# Mutating a helical minibinder against a DUF3630 family protein

Target, a DUF3630 family protein from Alteromonadales (possibly one domain of it): MQQINKVDLENNNLLLITFKQMWDQDDISDLSELIFSQFDGARIIEAVTGADRQYYRFNYHNEYLILHFESYSNACWLEPEDQQSSEKIADIGRYLQHNII

Starting binder, 85 residues: MSRRERRRRRLERLLRELADFLARARRILARNTLLVEKYGREVEEEDEEARERFEEAVEAFEKDEERFEKLLLRHFEMIEEVLAQ

In silico complex, binder last:
């Protein structure tokens, strides 16, 4: 069972997320469910799957955000769709950090 | 938007993703090569602690190569699926 390892907020517009175990492309759906279970109010608008990446565009309190996964580098990050500073990303970061075991 | 336009946009996205994947792979390969060379030199200089780091670097490089090959195949498979439609 995978767990969130670390959450880093950069410039209030980029949330870097790492997991405790290495993961593959086929694990991304479970990882996304883990992340979205840590806070309320997200409505997923679009999920796009590529060969080595996947992203989820979602609305959270009237902001559009994108959760990205890139499996080759085991990268996971959250950013606003319009690339502006977002208090909503900072809020999500605090929720994710609070639930790190 | 037409079926042909949707197919073209999907193909363009997959090709951009492949190009981005290859650029990342090039950077990772360069890093892996530098680490193996660094620790290999430390082993030659009789730094006993470096042997373990060297062996770990080689193993990590081999695992990365395996992941690269698997994902490269998946990129071509998805592109081929779009081209077959």
């Amino acid at each position: 069972m995978q767990q969130i390892n670390k959450v880093d907020l950069e410039n209030n517009n980029l949330l870097l997320i790492t997991f405790k175990q290495m993961w593959d492309q086929d694990d991304i759906s479970d990882l996304s469910e883990l992340i979205f279970s840590q806070f309320d109010g997200a409505r997923i608008i679009e999920a796009v799957t590529g060969a080595d990446r996947q992203y989820y565009r979602f609305n959270y309190h009237n902001e559009y955000l994108i959760l990205h996964f890139e499996s080759y580098s085991n990268a996971c990050w959250l950013e606003p769709e319009d690339q502006q500073s977002s208090e909503k990303i900072a809020d999500i970061g605090r929720y994710l950090q609070h639930n790190i075991i | 938007m037409s079926r042909r336009e949707r197919r073209r946009r999907r193909l363009e996205r997959l090709l951009r993703e492949l190009a981005d994947f290859l650029a990342r792979a090039r950077r990772i390969l360069a890093r892996n090569t530098l680490l193996v060379e660094k620790y290999g030199r430390e082993v030659e200089e009789e730094d006993e602690e470096a042997r373990e780091r060297f062996e770990e670097a080689v193993e990590a490089f081999e695992k990365d190569e395996e992941r690269f090959e698997k994902l490269l195949l998946r990129h071509f498979e998805m592109i081929e699926e779009v081209l077959a439609q």

The site centers on two target stretches, G50 to R53 and E70 to N74, with Q25 nearby. Both binder helices face it. All structures and binding effects described here are computed, and none has been measured. Each candidate is built on the running best, initially the starting binder, and compared with it.

## 1. R24G

Binder R24, in helix 1, packs against target E70 and forms a salt bridge with it, while lying near the like charge of target R53. With R24G, the candidate is likely a far poorer binder than the running best and is dropped. No reliable pose emerges. Glycine removes the charge pair and the packing, and may also loosen the helix.

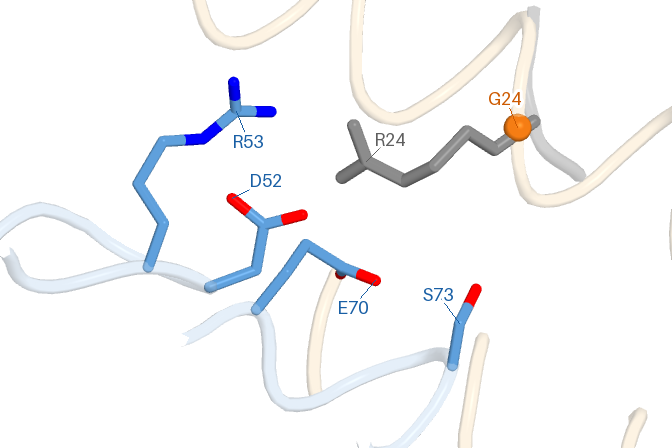
R24G overlaid on the earlier pose near target D52, R53, E70 and S73, with the old side chain gray, the new one orange and target residues blue. Here and below, any dashes link polar atoms that lie close in one sampled model; the text goes by what most predictions agree on, which may be fewer bonds.

## 2. M78F

Binder M78, in helix 2, rests on target G50 and A51. In the M78F variant, the predicted hold on the target is essentially unchanged, so the running best stays. Phenylalanine covers the same residues, suggesting that this small-residue patch accepts either a flexible or an aromatic hydrophobe.

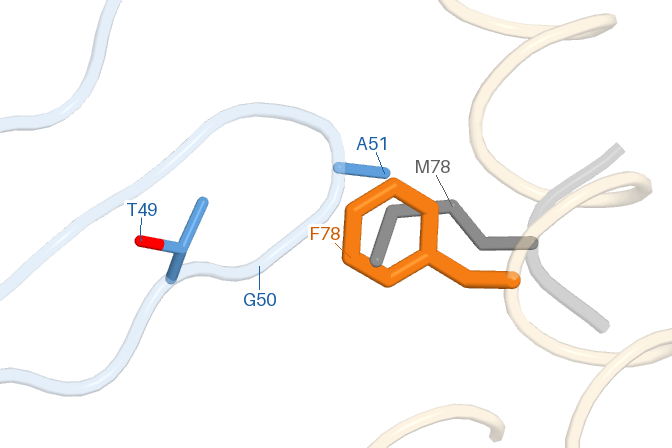
M78F beside target T49, G50 and A51.

## 3. F68H

Binder F68, in helix 2, packs against target Y72. F68H, when placed in the running best, is predicted to shift binding unfavorably and is not kept. Histidine still touches Y72, but binder D64 loses its hydrogen bond and packing there, and binder R74 leaves target Q25. The smaller, more polar ring may support the surrounding interface less well.

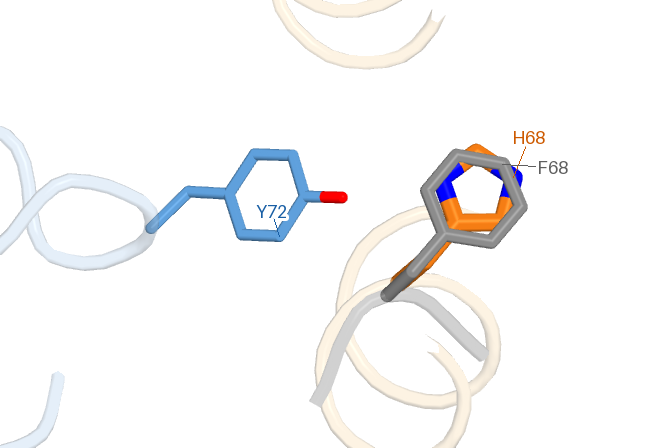
F68H beside target Y72.

## 4. F68L

F68L replaces the same ring against target Y72 with a branched aliphatic group. The candidate likely binds far more poorly than the running best and is discarded. Its placement on the target is uncertain. Taken with the histidine result, this suggests that phenylalanine's size and shape matter as well as its hydrophobicity.

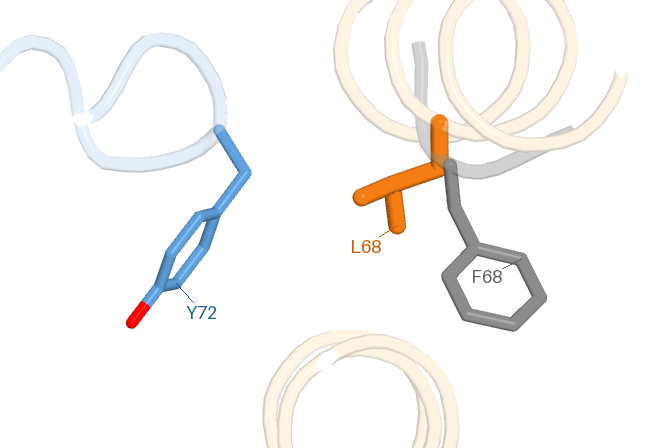
F68L beside target Y72.

## 5. D20R

Binder D20, in helix 1, forms a salt bridge with target R53. In the D20R variant, the modelled hold is much weaker, and aspartate stays. No dependable complex is obtained. Reversing the charge probably turns attraction to R53 into repulsion.

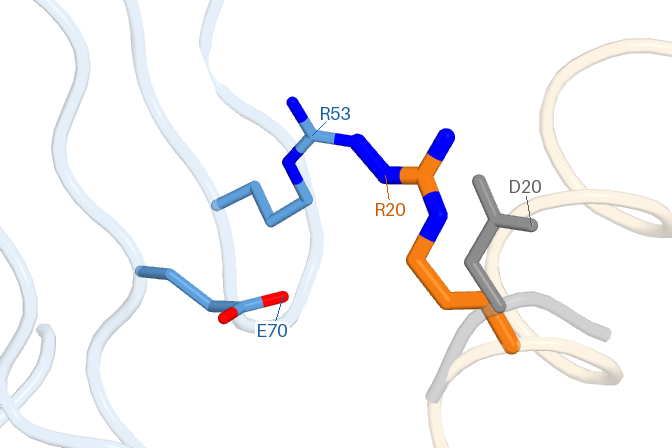
D20R near target R53 and E70.

## 6. D20Y+M78F

This candidate changes both binder D20, the partner of target R53, and binder M78, which lies on target G50 and A51. D20Y+M78F shifts predicted binding very unfavorably and is set aside. The model finds no convincing pose. Because M78F alone is neutral, D20Y is the likelier cause: like arginine, tyrosine cannot offer R53 a negative charge.

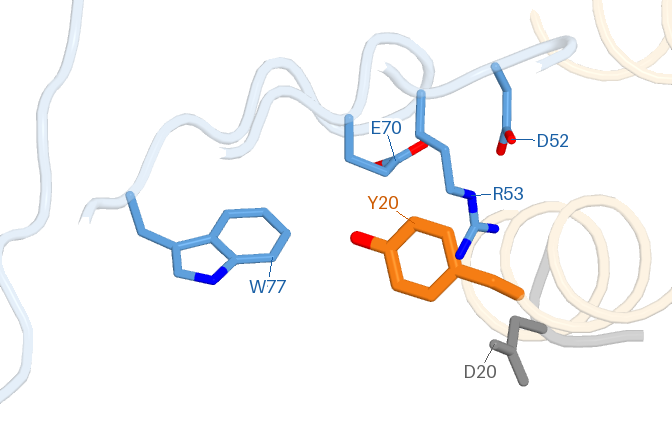
D20Y overlaid on the earlier pose near target D52, R53, E70 and W77.

## 7. D64H

Binder D64, in helix 2, packs against target Y72 and hydrogen-bonds to it. D64H likely gives a better binder and becomes the running best. Histidine retains the packing, while the hydrogen bond to Y72 now comes from the binder backbone. An imidazole ring may suit the aromatic tyrosine better than a carboxylate, which is costly to shield from water.

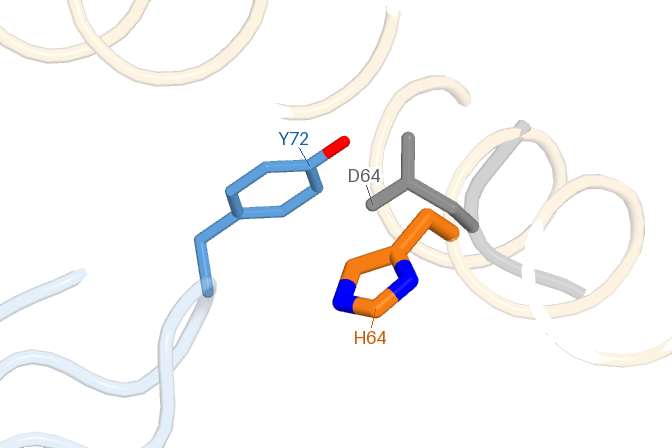
D64H beside target Y72.

## 8. E49D+H64N

Binder E49, in helix 2, has no lasting target contact, whereas binder H64 packs and hydrogen-bonds at target Y72. In the E49D+H64N variant, the predicted hold is weaker, and neither mutation is kept. D49 also stays clear of the target. N64 hydrogen-bonds to Y72 without packing on it, and binder E17 loses a backbone hydrogen bond to target R53. Lost ring packing is a plausible cause, although the two mutations are not tested separately.

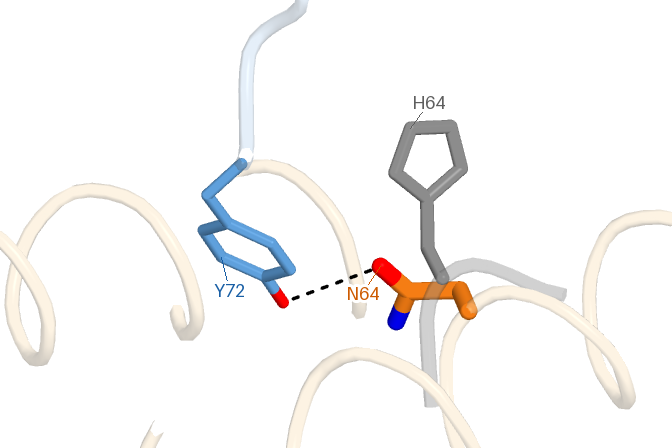
H64N beside target Y72.

## 9. L71Q+R74V

In helix 2, binder L71 packs on target D52 and Y72, while binder R74 touches target A51 and hydrogen-bonds to the backbone of G50 and A51. L71Q+R74V is predicted to set binding back sharply and is rejected. No pose can be trusted. Glutamine makes a hydrophobic contact polar and valine lacks arginine's hydrogen-bond donors, so either could be responsible.

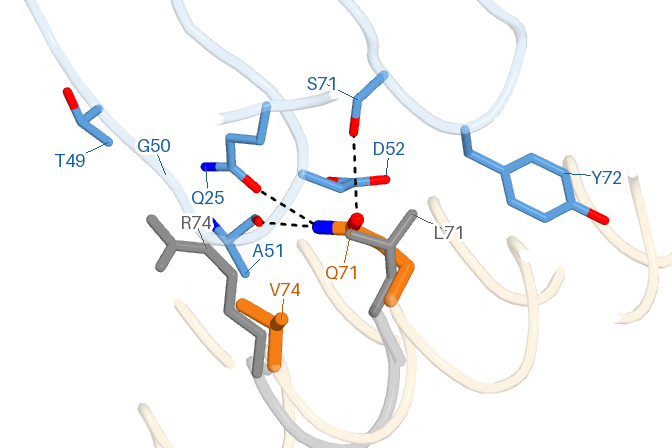
L71Q+R74V near target Q25, G50, A51, D52 and Y72.

## 10. A25V

Binder A25, in helix 1, touches target Y72. With A25V, the candidate is likely on par with the running best, which stays in place. Valine also packs on Y72, but binder F68 loses contact with that ring and binder R67 loses a hydrogen bond to the backbone of target W23. Any benefit from the added bulk may be offset by these losses.

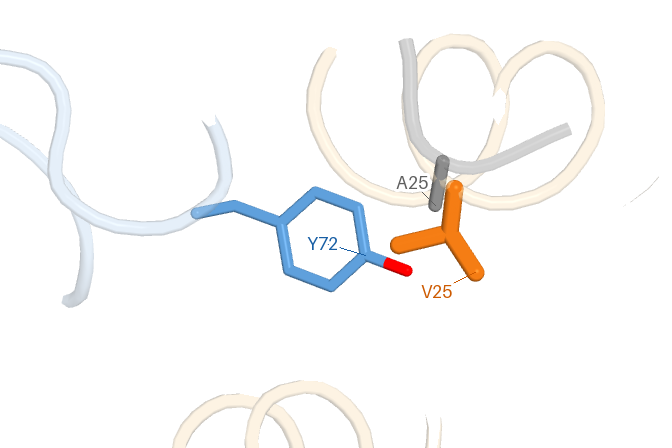
A25V beside target Y72.

## 11. A25V+M78F

Here binder A25, against target Y72, changes together with binder M78, against target G50 and A51. In the A25V+M78F variant, the computed hold is stronger, and both mutations join H64 in the running best. V25 and F78 contact the same target residues as their predecessors. Each was neutral alone, though M78F was tested before H64 was present. Fuller packing at two separate spots may add up, but the contacts do not establish this.

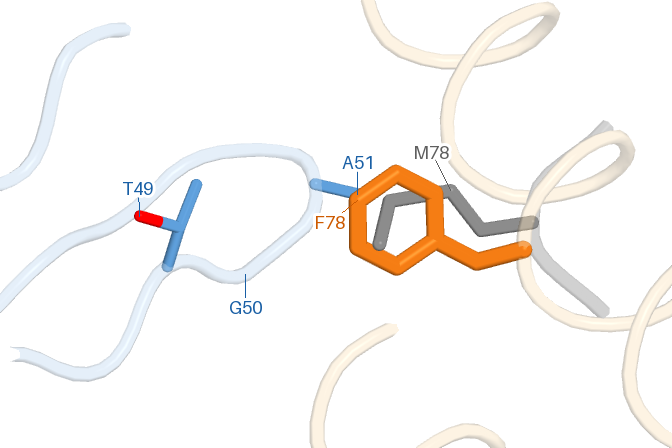
M78F beside target T49, G50 and A51.

## 12. R74F

Binder R74 packs on target Q25 and A51 and hydrogen-bonds to the backbone of target G50 and A51. R74F, when placed in the running best, shifts predicted binding very unfavorably and is dropped. Phenylalanine keeps the packing but cannot make the hydrogen bonds. Binder H75 gains a hydrogen bond to target D52, while the salt bridge from binder D20 to target R53 disappears. The target loop appears to need a donor here, which would also fit the result with L71Q+R74V.

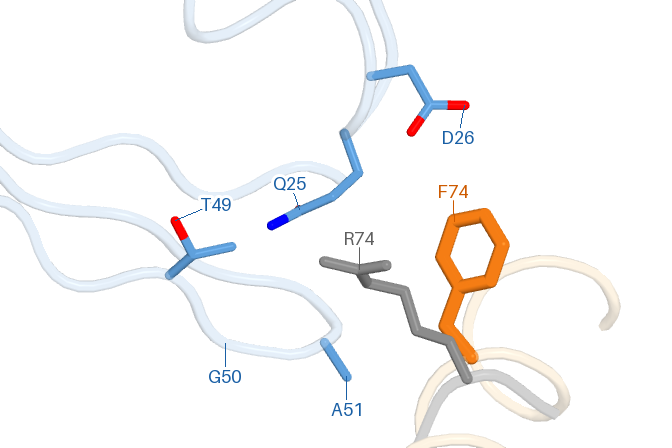
R74F near target Q25, D26, T49, G50 and A51.

## 13. L34A

Binder L34, in helix 1, makes no persistent contact with the target. L34A likely yields a better binder and is carried forward as the running best. Alanine does not engage the target either, and the backbone hydrogen bond from binder H64 to target Y72 is lost. The contacts do not explain the gain, which may arise indirectly through the binder's fold.

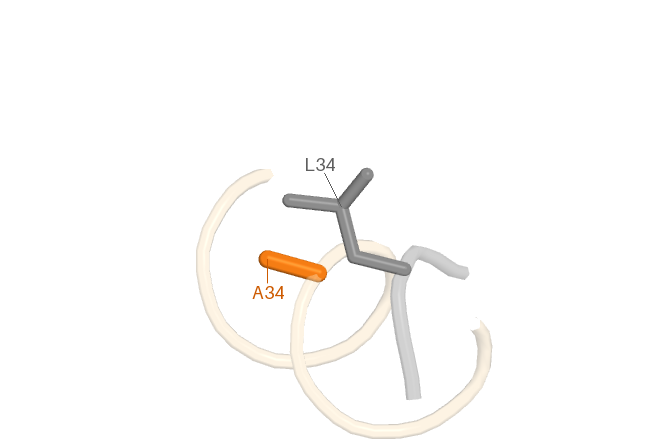
L34A, with no target residue close enough to be drawn.

## 14. F21K

Binder F21, in helix 1, packs against target D52 and Y72. In the F21K variant, the predicted hold is far weaker, so phenylalanine remains. The complex has no well-defined pose. Lysine could in principle pair with D52, but that evidently does not make up for the broad nonpolar surface removed from beside Y72.

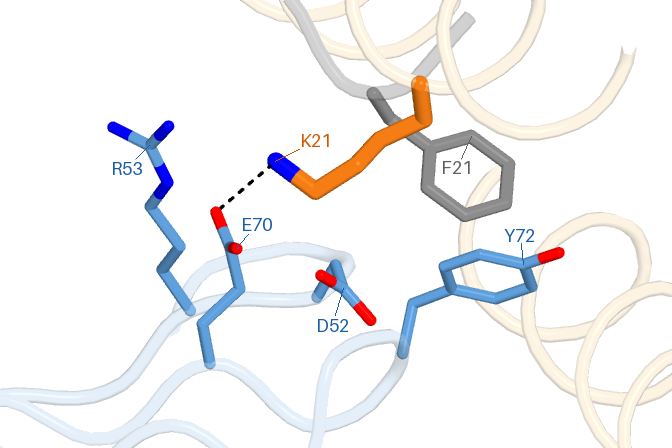
F21K near target D52, R53, E70 and Y72.

## 15. F21Y+R67L

Binder F21 lies against target D52 and Y72. Binder R67, in helix 2, packs on Y72 and hydrogen-bonds to its backbone and to target N74. F21Y+R67L is predicted to impair binding severely and is not adopted. No credible pose is found. The added hydroxyl may be poorly accommodated at position 21, and leucine cannot reproduce arginine's hydrogen bonds, but their separate effects are unknown.

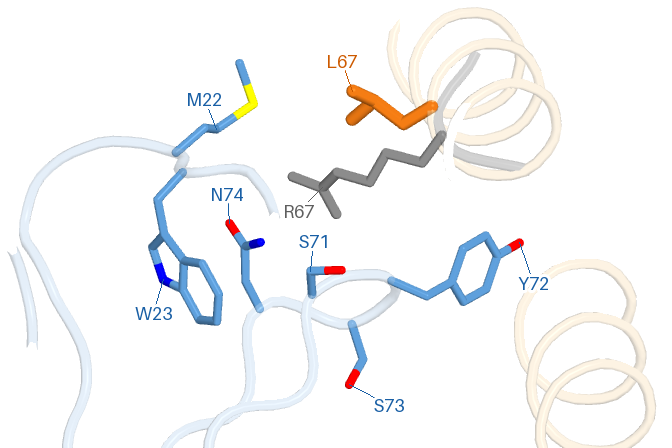
R67L overlaid on the earlier pose near target M22, W23, S71, Y72, S73 and N74.

## 16. H75N

Binder H75, in helix 2, packs on target A51 and D52. With H75N, the candidate is likely a much poorer binder, and the running best stands. Asparagine touches only A51. Binder E17 also loses its packing and backbone hydrogen bond at target R53, and binder R24 no longer packs on target Y72. The histidine ring may seat the target loop in a way that helps helix 1 keep its contacts.

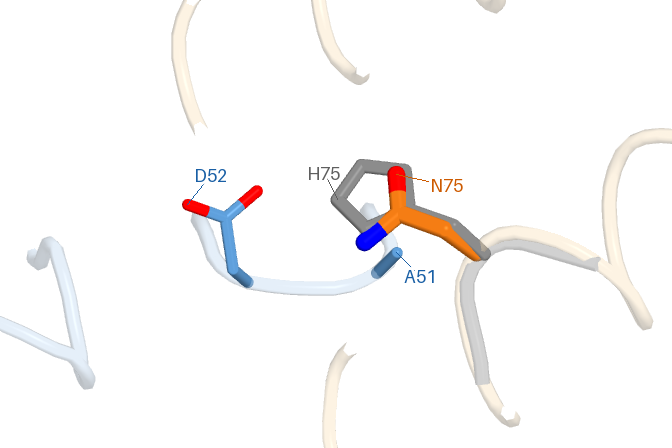
H75N beside target A51 and D52.

## 17. K63R

Binder K63, in helix 2, packs against target M22. In the K63R variant, the modelled hold is about the same, and lysine is retained. Arginine makes the same contact, probably because both residues offer a long aliphatic stem to the methionine.

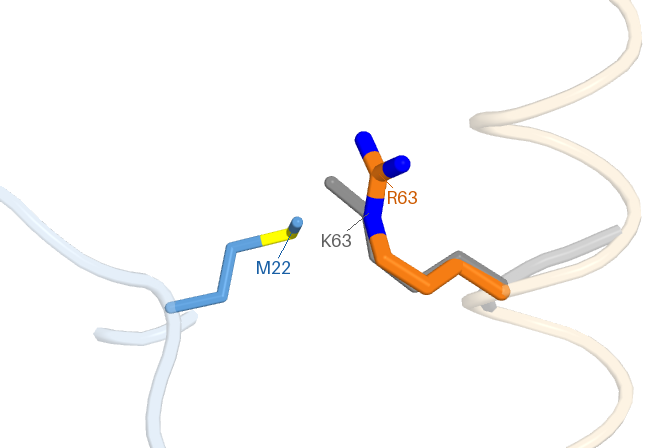
K63R beside target M22.

## 18. R24M

In the running best, binder R24 forms salt bridges with target D52 and E70, packs on E70 and Y72, and remains near target R53. R24M shifts predicted binding very unfavorably and is discarded. The binder's position cannot be assigned with confidence. Methionine preserves much of the length and favors helices, so this result, together with R24G, points to the positive charge as the important feature.

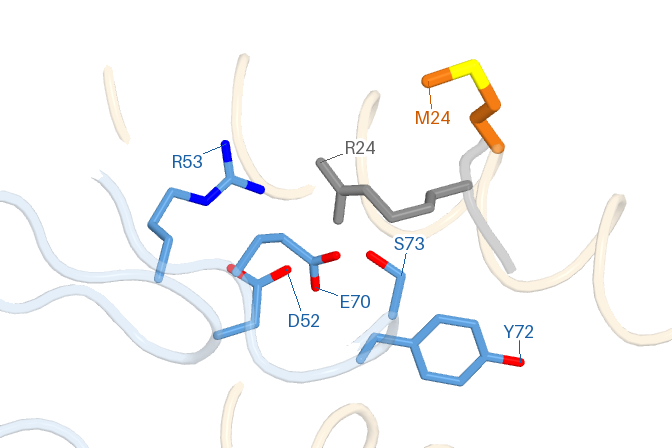
R24M overlaid on the earlier pose near target D52, R53, E70, Y72 and S73.

## The resulting design

The best design overall is candidate 13, which carries A25V+L34A+D64H+M78F: MSRRERRRRRLERLLRELADFLARVRRILARNTALVEKYGREVEEEDEEARERFEEAVEAFEKHEERFEKLLLRHFEFIEEVLAQ

It is predicted to bind far better than the starting binder, and its interface is modelled with confidence.

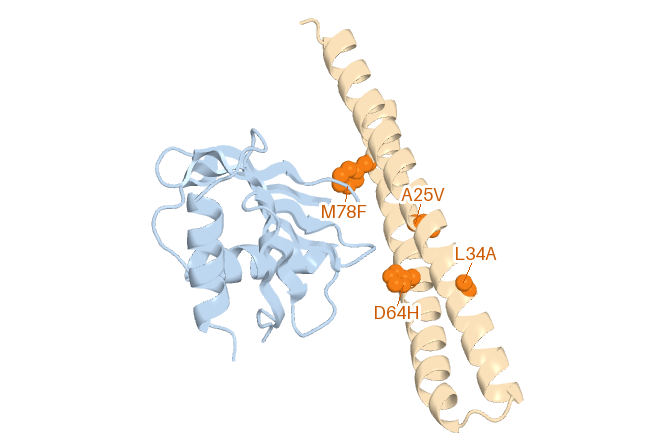
The final complex, with the target pale blue, the binder pale orange and the side chains that differ from the start as orange spheres.

## What this target wants from a binder

The predictions favor close packing around target Y72, supplied by binder F21, V25, I28, H64, R67 and L71. Phenylalanine is preferred to lysine at position 21, and histidine to aspartate at 64. Binder F68 is also worth keeping, although it has no steady target contact in the final model.

Beside this cluster, the predictions favor complementary charges: an acid at binder position 20 for target R53, and arginine at 24 for target D52 and E70. The target's G50 to D52 loop is best served by hydrogen-bond donors from binder R74, a ring at 75 and a large hydrophobe at 78. Valine at 25 and phenylalanine at 78 help when introduced together, alanine is favored at 34 for unclear reasons, and position 63 accepts lysine or arginine.

The changes to avoid, on these predictions, are removing or reversing the charges at binder positions 20 and 24, replacing R74 with a nonpolar residue, and giving up the rings at 21, 68 or 75. Binder L71 and R67 are best left alone as well, though each was changed only alongside another mutation.